Scientist: The target is dihydroneopterin aldolase from Gemmatimonadota, and the starting design is a 93-residue minibinder.

Target: MGDSLAVSLRGLRFHALVGILPHEREIAQPLEVDITVWRDDASRAAPLLDYRALHDVVSARVRGAEIRYLEDFAHDVCDGALALDGVARARIAVRKPHVPLGAPLDHAEVVLERERAS

Starting design: GKSLYDLSSEEIIQYLKDNIDDIEKLPKIDFNFLLGYPIKEYILGKGDSESAKELIKLRKKMSPKNAKKAKKLISVILIDSNMDSELTFLLNQ

This is the structural model for those sequences.
Amino acid sequence: MGDSLAVSLRGLRFHALVGILPHEREIAQPLEVDITVWRDDASRAAPLLDYRALHDVVSARVRGAEIRYLEDFAHDVCDGALALDGVARARIAVRKPHVPLGAPLDHAEVVLERERAS
Amino acid sequence: GKSLYDLSSEEIIQYLKDNIDDIEKLPKIDFNFLLGYPIKEYILGKGDSESAKELIKLRKKMSPKNAKKAKKLISVILIDSNMDSELTFLLNQ
Repeated sequence: MGDSLAVSLRGLRFHALVGILPHEREIAQPLEVDITVWRDDASRAAPLLDYRALHDVVSARVRGAEIRYLEDFAHDVCDGALALDGVARARIAVRKPHVPLGAPLDHAEVVLERERAS
Repeated sequence: GKSLYDLSSEEIIQYLKDNIDDIEKLPKIDFNFLLGYPIKEYILGKGDSESAKELIKLRKKMSPKNAKKAKKLISVILIDSNMDSELTFLLNQ
């Protein structure tokens, strides 16, 4: 039984075009992301995961294709995280504060957690 | 400095006041953010009504072309967000 080692960046903040409503395709809005990855090998001998690599996975997707659905964003970021060397599992939380549902709320959130296929 | 996207609604209003003659030189995405963010924040209960009202009034000091663009953008936000009658009234002044 070995250790479980996770590395997280939490509260990454961006502004991006998010959503399908007409104004959402014109006006950048806040988007907040947490990314956590679990290492294949938690031993002290294993290579360290560079925090910049995690940040780059998220920021590249934010700057990339249009974000229409948070679920697709979460899938794309998870794919990027799992492509990093030494990552066995990834968890992405993405939060959209500007949700026009007719009542006030803090945000909508999508969470995706996935293991690398064996 | 500070990115336009880091400004609060109140700071956006002051930025627009200080730069009213130069806002048409901004990229479309930046122009749209400055005109939309204070309205969106207020409608969603995260910002203050005074910044939203001030923005609507300030659009009249823009060039006629930009004032028309601002009115159109704000109208779409109000429609998408279940319309605020006070802001809609001010927008049509």

How does the binder sit?

Colleague: Every structure and binding outcome we discuss is computed, not measured. The binder presents helices 2 and 4. Helix 2 runs from the target's H15, L17 and E26 across to its H98 and P100, while helix 4 lies against target L21, P22, H23 and I27. From the binder's loops, Y5 meets target H15, and K46 reaches target P97, L105 and D106.

Scientist: Call the best design so far the incumbent. What does the replacement Y5Q do to it?

Colleague: Y5Q gives a poorer predicted binder. The loop tyrosine rests against target H15. Glutamine keeps that contact and adds a backbone hydrogen bond to H15, which apparently does not make up for losing the broad aromatic ring. Y5 stays.

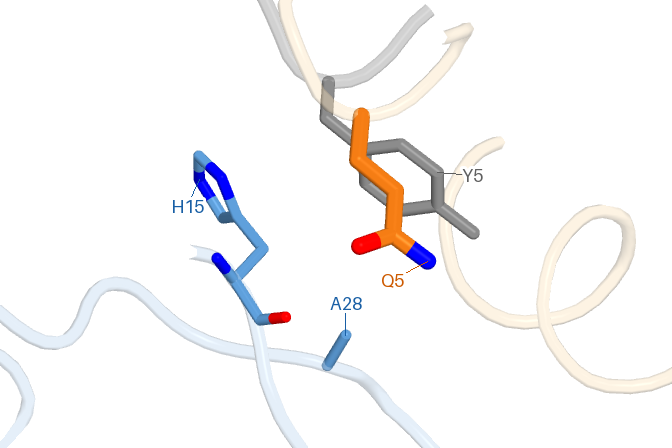
Y5Q near target H15 and A28, with the old side chain gray, the new one orange and target residues blue. Each close-up shows one of several predicted models, with close polar atoms joined by dashes; some don't hold up in repeat predictions, and the text doesn't count them.

Scientist: What about E41Y, in helix 2?

Colleague: Predicted binding is essentially unchanged. Glutamate lies against target H98 and hydrogen-bonds to it, whereas tyrosine only grazes it. Binder F33 loses target H15 and A28, and binder Y37 leaves target P30. However, Y37 gains target I27 and a hydrogen bond to H98, which binder K46 now touches too. These shifts may cancel out. The incumbent keeps E41.

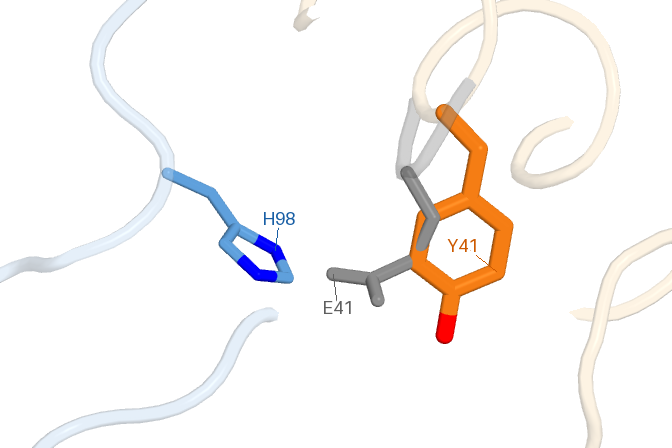
E41Y beside target H98.

Scientist: And I29F, earlier in that helix?

Colleague: I29F is computed to be unfavorable. Isoleucine makes a hydrophobic contact with target L17, but the phenylalanine variant cannot be placed reliably. The ring may be too bulky here, though no dependable contacts confirm that. I29 is retained.

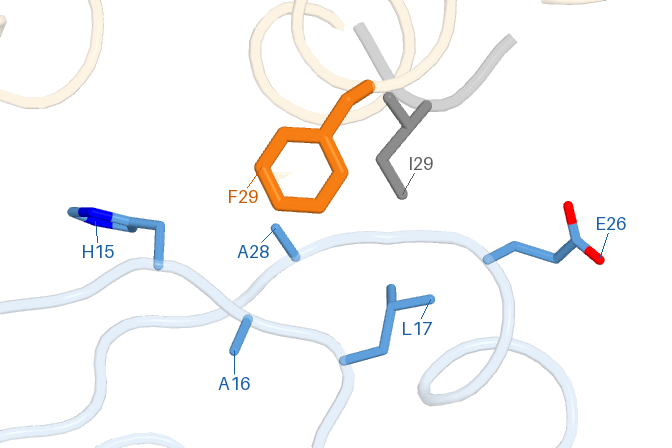
I29F with target H15, A16, L17, E26 and A28.

Scientist: How does the pair N32Y/N82T fare?

Colleague: Predicted binding is greatly reduced, and neither replacement is kept. N32, in helix 2, sits against target E26 and hydrogen-bonds to both its backbone and its side chain. Binder N82, in a loop, has no lasting target contact. The variant's pose is uncertain. Losing the compact amide at 32 is the likelier cause, but the two effects are not separated.

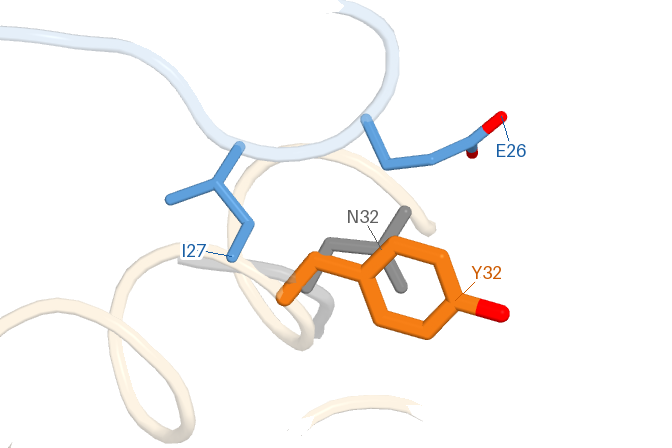
N32Y with target E26 and I27.

Scientist: What happens with K46N?

Colleague: By the model, that variant is far less likely to bind. The loop lysine lies along target P97 and hydrogen-bonds to the backbone of target L105 and D106. With asparagine, no trustworthy arrangement emerges. Lysine's long chain and terminal amine suit reaching backbone carbonyls, and asparagine is plausibly too short. K46 stays.

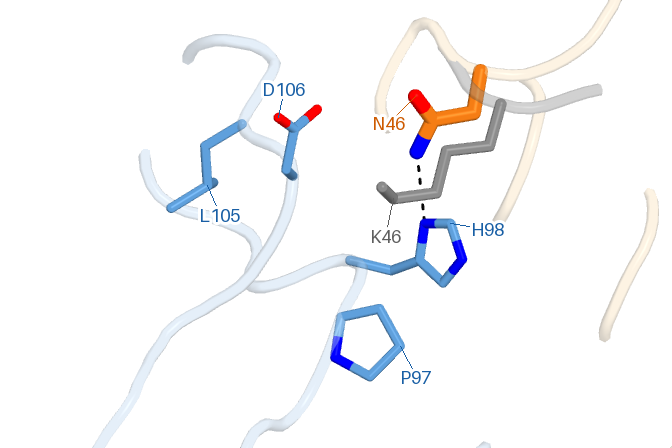
K46N with target P97, H98, L105 and D106.

Scientist: And K40T/V76G?

Colleague: This is a better predicted binder and becomes the incumbent. K40, in helix 2, hydrogen-bonds to target H23 and lies against both H23 and H98; threonine only brushes them. V76, in helix 4, rests on target P22 and H23; glycine scarcely reaches H23. Binder L73 gains target E26, while binder F33, Y37 and E41 lose packing against target A28, P30 and H98, respectively. Contacts are mostly lost, so they do not explain the gain. Relief of crowding around H23 is one possibility.

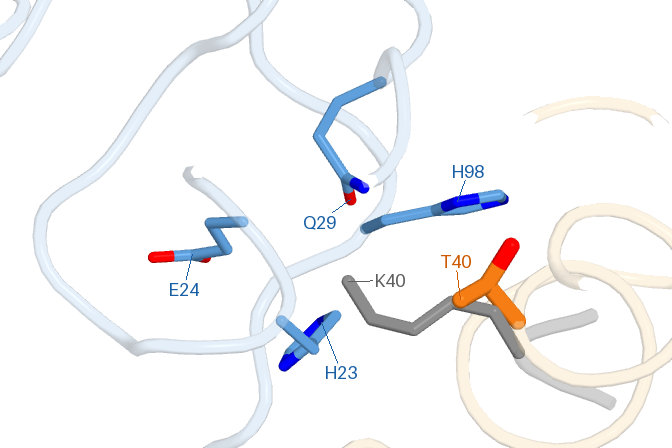
K40T with target H23, E24, Q29 and H98.

Scientist: What does T40K do, restoring the lysine while G76 remains?

Colleague: It sharply reduces predicted binding. Lysine recovers its hydrogen bond to target H23 and its packing against both histidines. Binder Y37 regains target P30 and binder K46 gains target P97 and the D106 backbone, while binder L73 loses target E26. This isolates position 40: with G76 present, threonine is strongly preferred despite touching less. Perhaps confining a long, charged side chain between the histidines costs more than its contacts return. T40 is carried forward.

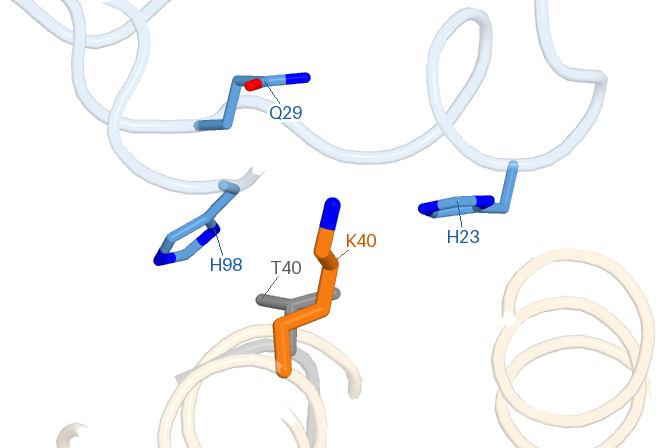
T40K with target H23, Q29 and H98.

Scientist: How about E41L?

Colleague: E41L is a much poorer predicted binder, so E41 stays. The hydrogen bond to target H98 gives way to nonpolar packing. New contacts from binder I29 to target A28 and from binder K46 to the target P97 backbone do not compensate. H98 may need a polar partner: E41Y also loses this bond, but there binder Y37 supplies another. The two variants have different backgrounds, so that reading is tentative.

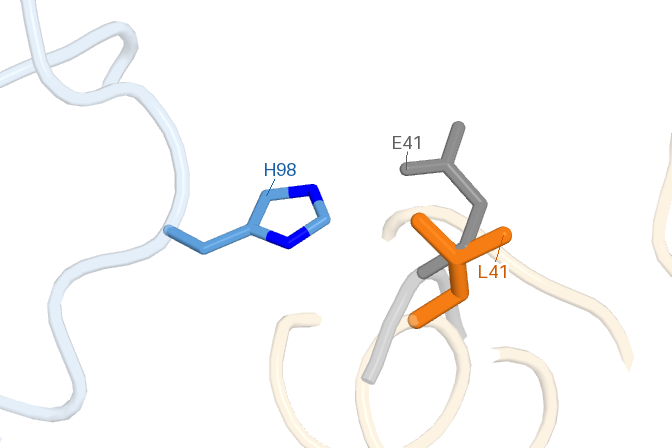
E41L beside target H98.

Scientist: What does T88E do, in helix 5?

Colleague: It leaves predicted binding about the same. Neither threonine nor glutamate makes a persistent target contact, which probably explains why the added charge matters little. Binder L73 loses target E26 without evident cost. The incumbent keeps T88.

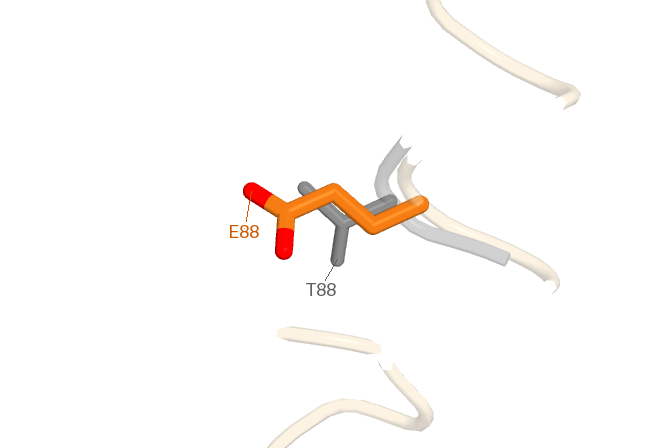
T88E, with no target residue close enough to be drawn.

Scientist: And G36I, in helix 2?

Colleague: G36I is computed to be strongly unfavorable and is set aside. Glycine just grazes target I27, and the isoleucine variant has no reliable placement. The helix may pass so close to the target here that a branched side chain has no room.

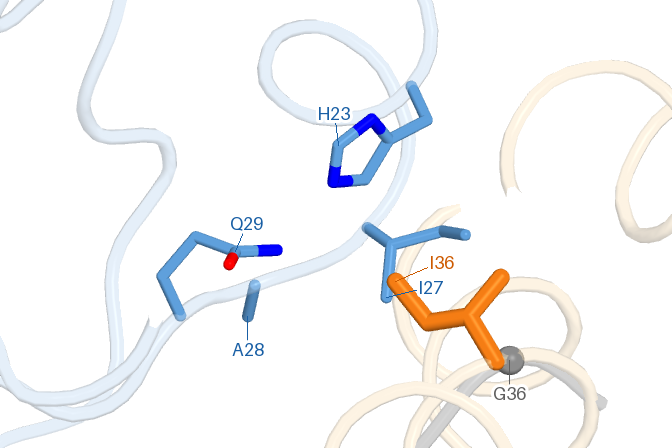
G36I laid onto the earlier design's pose, with target H23, I27, A28 and Q29.

Scientist: What about F33Y/D80N?

Colleague: Predicted binding is greatly reduced, so the incumbent stands. In helix 2, tyrosine keeps F33's contact with target H15 and adds target A28. In helix 4, D80 nestles against target L21, P22 and H23, hydrogen-bonding to the backbone and side chain of H23. Asparagine retains only the side-chain bond and packing with H23. Binder L44 also loses target P100, although binder I29, T40 and K46 gain contacts. A carboxylate accepts hydrogen bonds through both oxygens, so aspartate may anchor H23 better, but the added hydroxyl at 33 could share the blame.

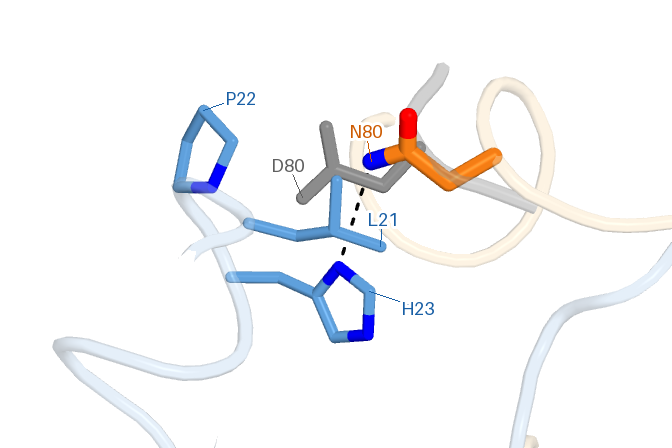
D80N with target L21, P22 and H23.

Scientist: How does L73I compare?

Colleague: By the model, it is less likely to bind. Leucine, in helix 4, touches target E26 and I27, while isoleucine reaches only I27. Binder L44 loses target P100, although binder T40 and E41 settle against target H98 and binder K46 bonds to the target P97 backbone. Since T88E sheds the E26 contact harmlessly, I suspect instead that branching nearer the backbone alters how the binder seats. L73 stays.

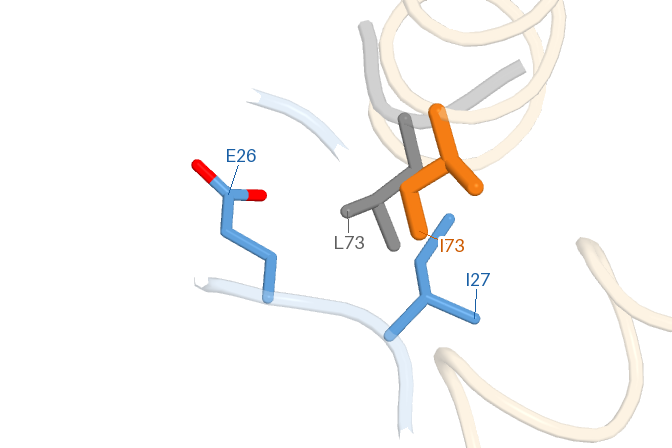
L73I with target E26 and I27.

Scientist: And G36W?

Colleague: That is a far poorer predicted binder. Glycine's faint contact with target I27 gives way to a complex whose arrangement is uncertain. Together with G36I, this suggests that neither aliphatic nor aromatic bulk fits here. G36 is retained.

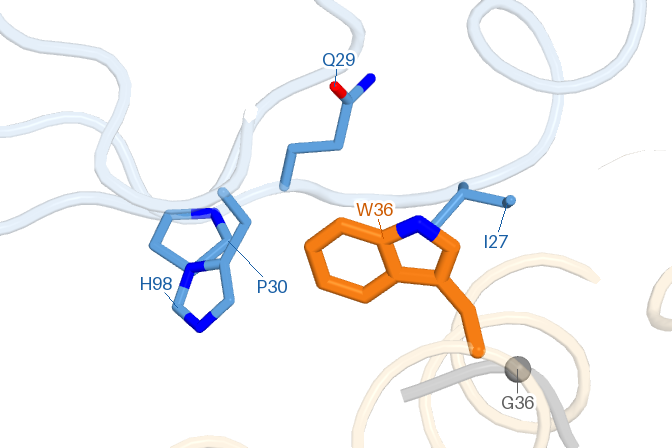
G36W with target I27, Q29, P30 and H98.

Scientist: What does L44Y do?

Colleague: Predicted binding is improved, and this variant becomes the incumbent. Leucine, in helix 2, lies against target H98 and P100. Tyrosine keeps both, adds target V99 and hydrogen-bonds to target H23, while binder L73 loses target E26. The ring probably covers more of the target loop while its hydroxyl reaches a polar partner unavailable to leucine.

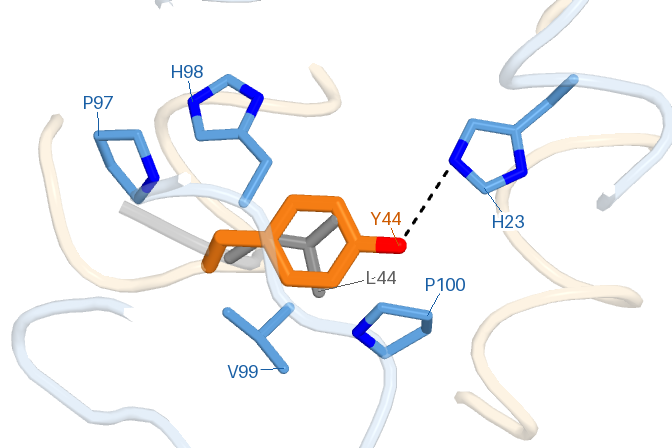
L44Y with target H23, P97, H98, V99 and P100.

Scientist: And S81T, in helix 4?

Colleague: S81T is computed to be favorable and joins the incumbent. Serine has no consistent target contact, whereas threonine lightly touches target H23. Binder N32 loses its packing against target E26 but keeps its hydrogen bonds. The extra methyl group may improve the local fit, though so light a contact does not really explain the gain.

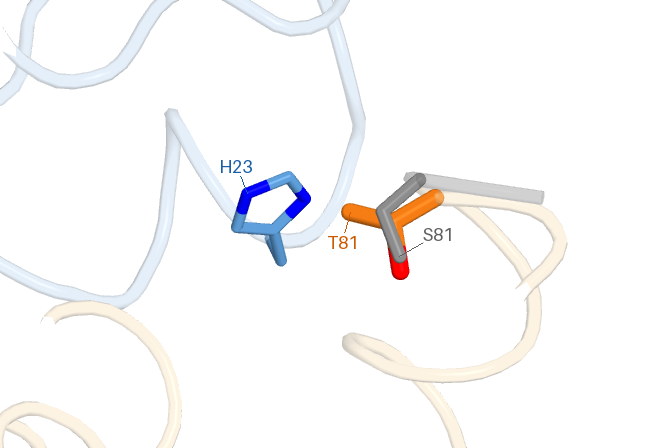
S81T beside target H23.

Scientist: What about I29D?

Colleague: Predicted binding is about unchanged, and I29 stays. Aspartate gives up isoleucine's contact with target L17 and forms no stable substitute, so that contact seems dispensable. This supports reading the I29F penalty as a matter of excess bulk.

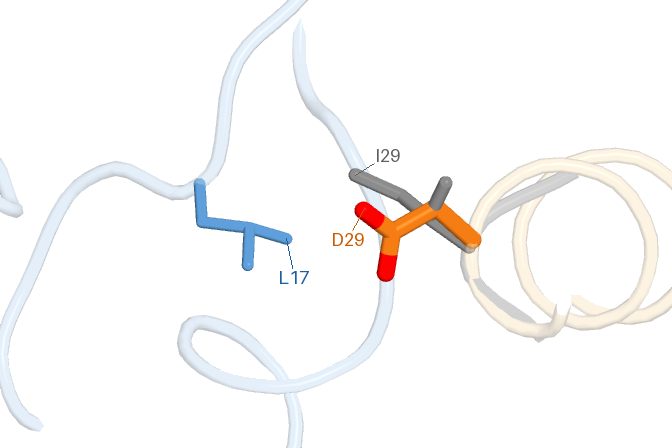
I29D beside target L17.

Scientist: Which design comes out best overall?

Colleague: The one carrying K40T/L44Y/V76G/S81T. It is a far better predicted binder than the start, and its interface is modelled with confidence.

Final design: GKSLYDLSSEEIIQYLKDNIDDIEKLPKIDFNFLLGYPITEYIYGKGDSESAKELIKLRKKMSPKNAKKAKKLISGILIDTNMDSELTFLLNQ

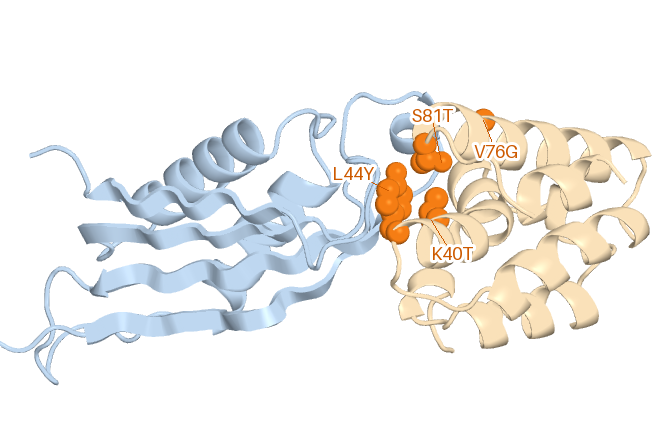
The whole final complex, with the target pale blue, the binder pale orange and side chains that differ from the start as orange spheres.

Scientist: So what does this target want from a binder?

Colleague: The predictions favor well-placed polar anchors on the binder: a long lysine at 46 for the backbone of target L105 and D106, and glutamate at 41 as a hydrogen-bond partner for target H98. Asparagine at 32 for target E26 and aspartate at 80 for target H23 also look important, though that evidence comes from paired replacements.

Around those anchors, they favor tyrosine at 44, bridging target H23 and the H98 to P100 loop, tyrosine at 5 against target H15, and leucine at 73 against target I27. Binder F33, Y37 and I77 complete the modelled surface. Threonine is preferred at 40 and 81, near target H23, while glycine at 76 is supported only in combination with T40. Positions 29 and 88 tolerate an acidic side chain.

The predictions argue against bulk at 36, phenylalanine at 29, leucine at 41 and lysine at 40 alongside G76. As that lysine shows, more contacts need not mean better predicted binding.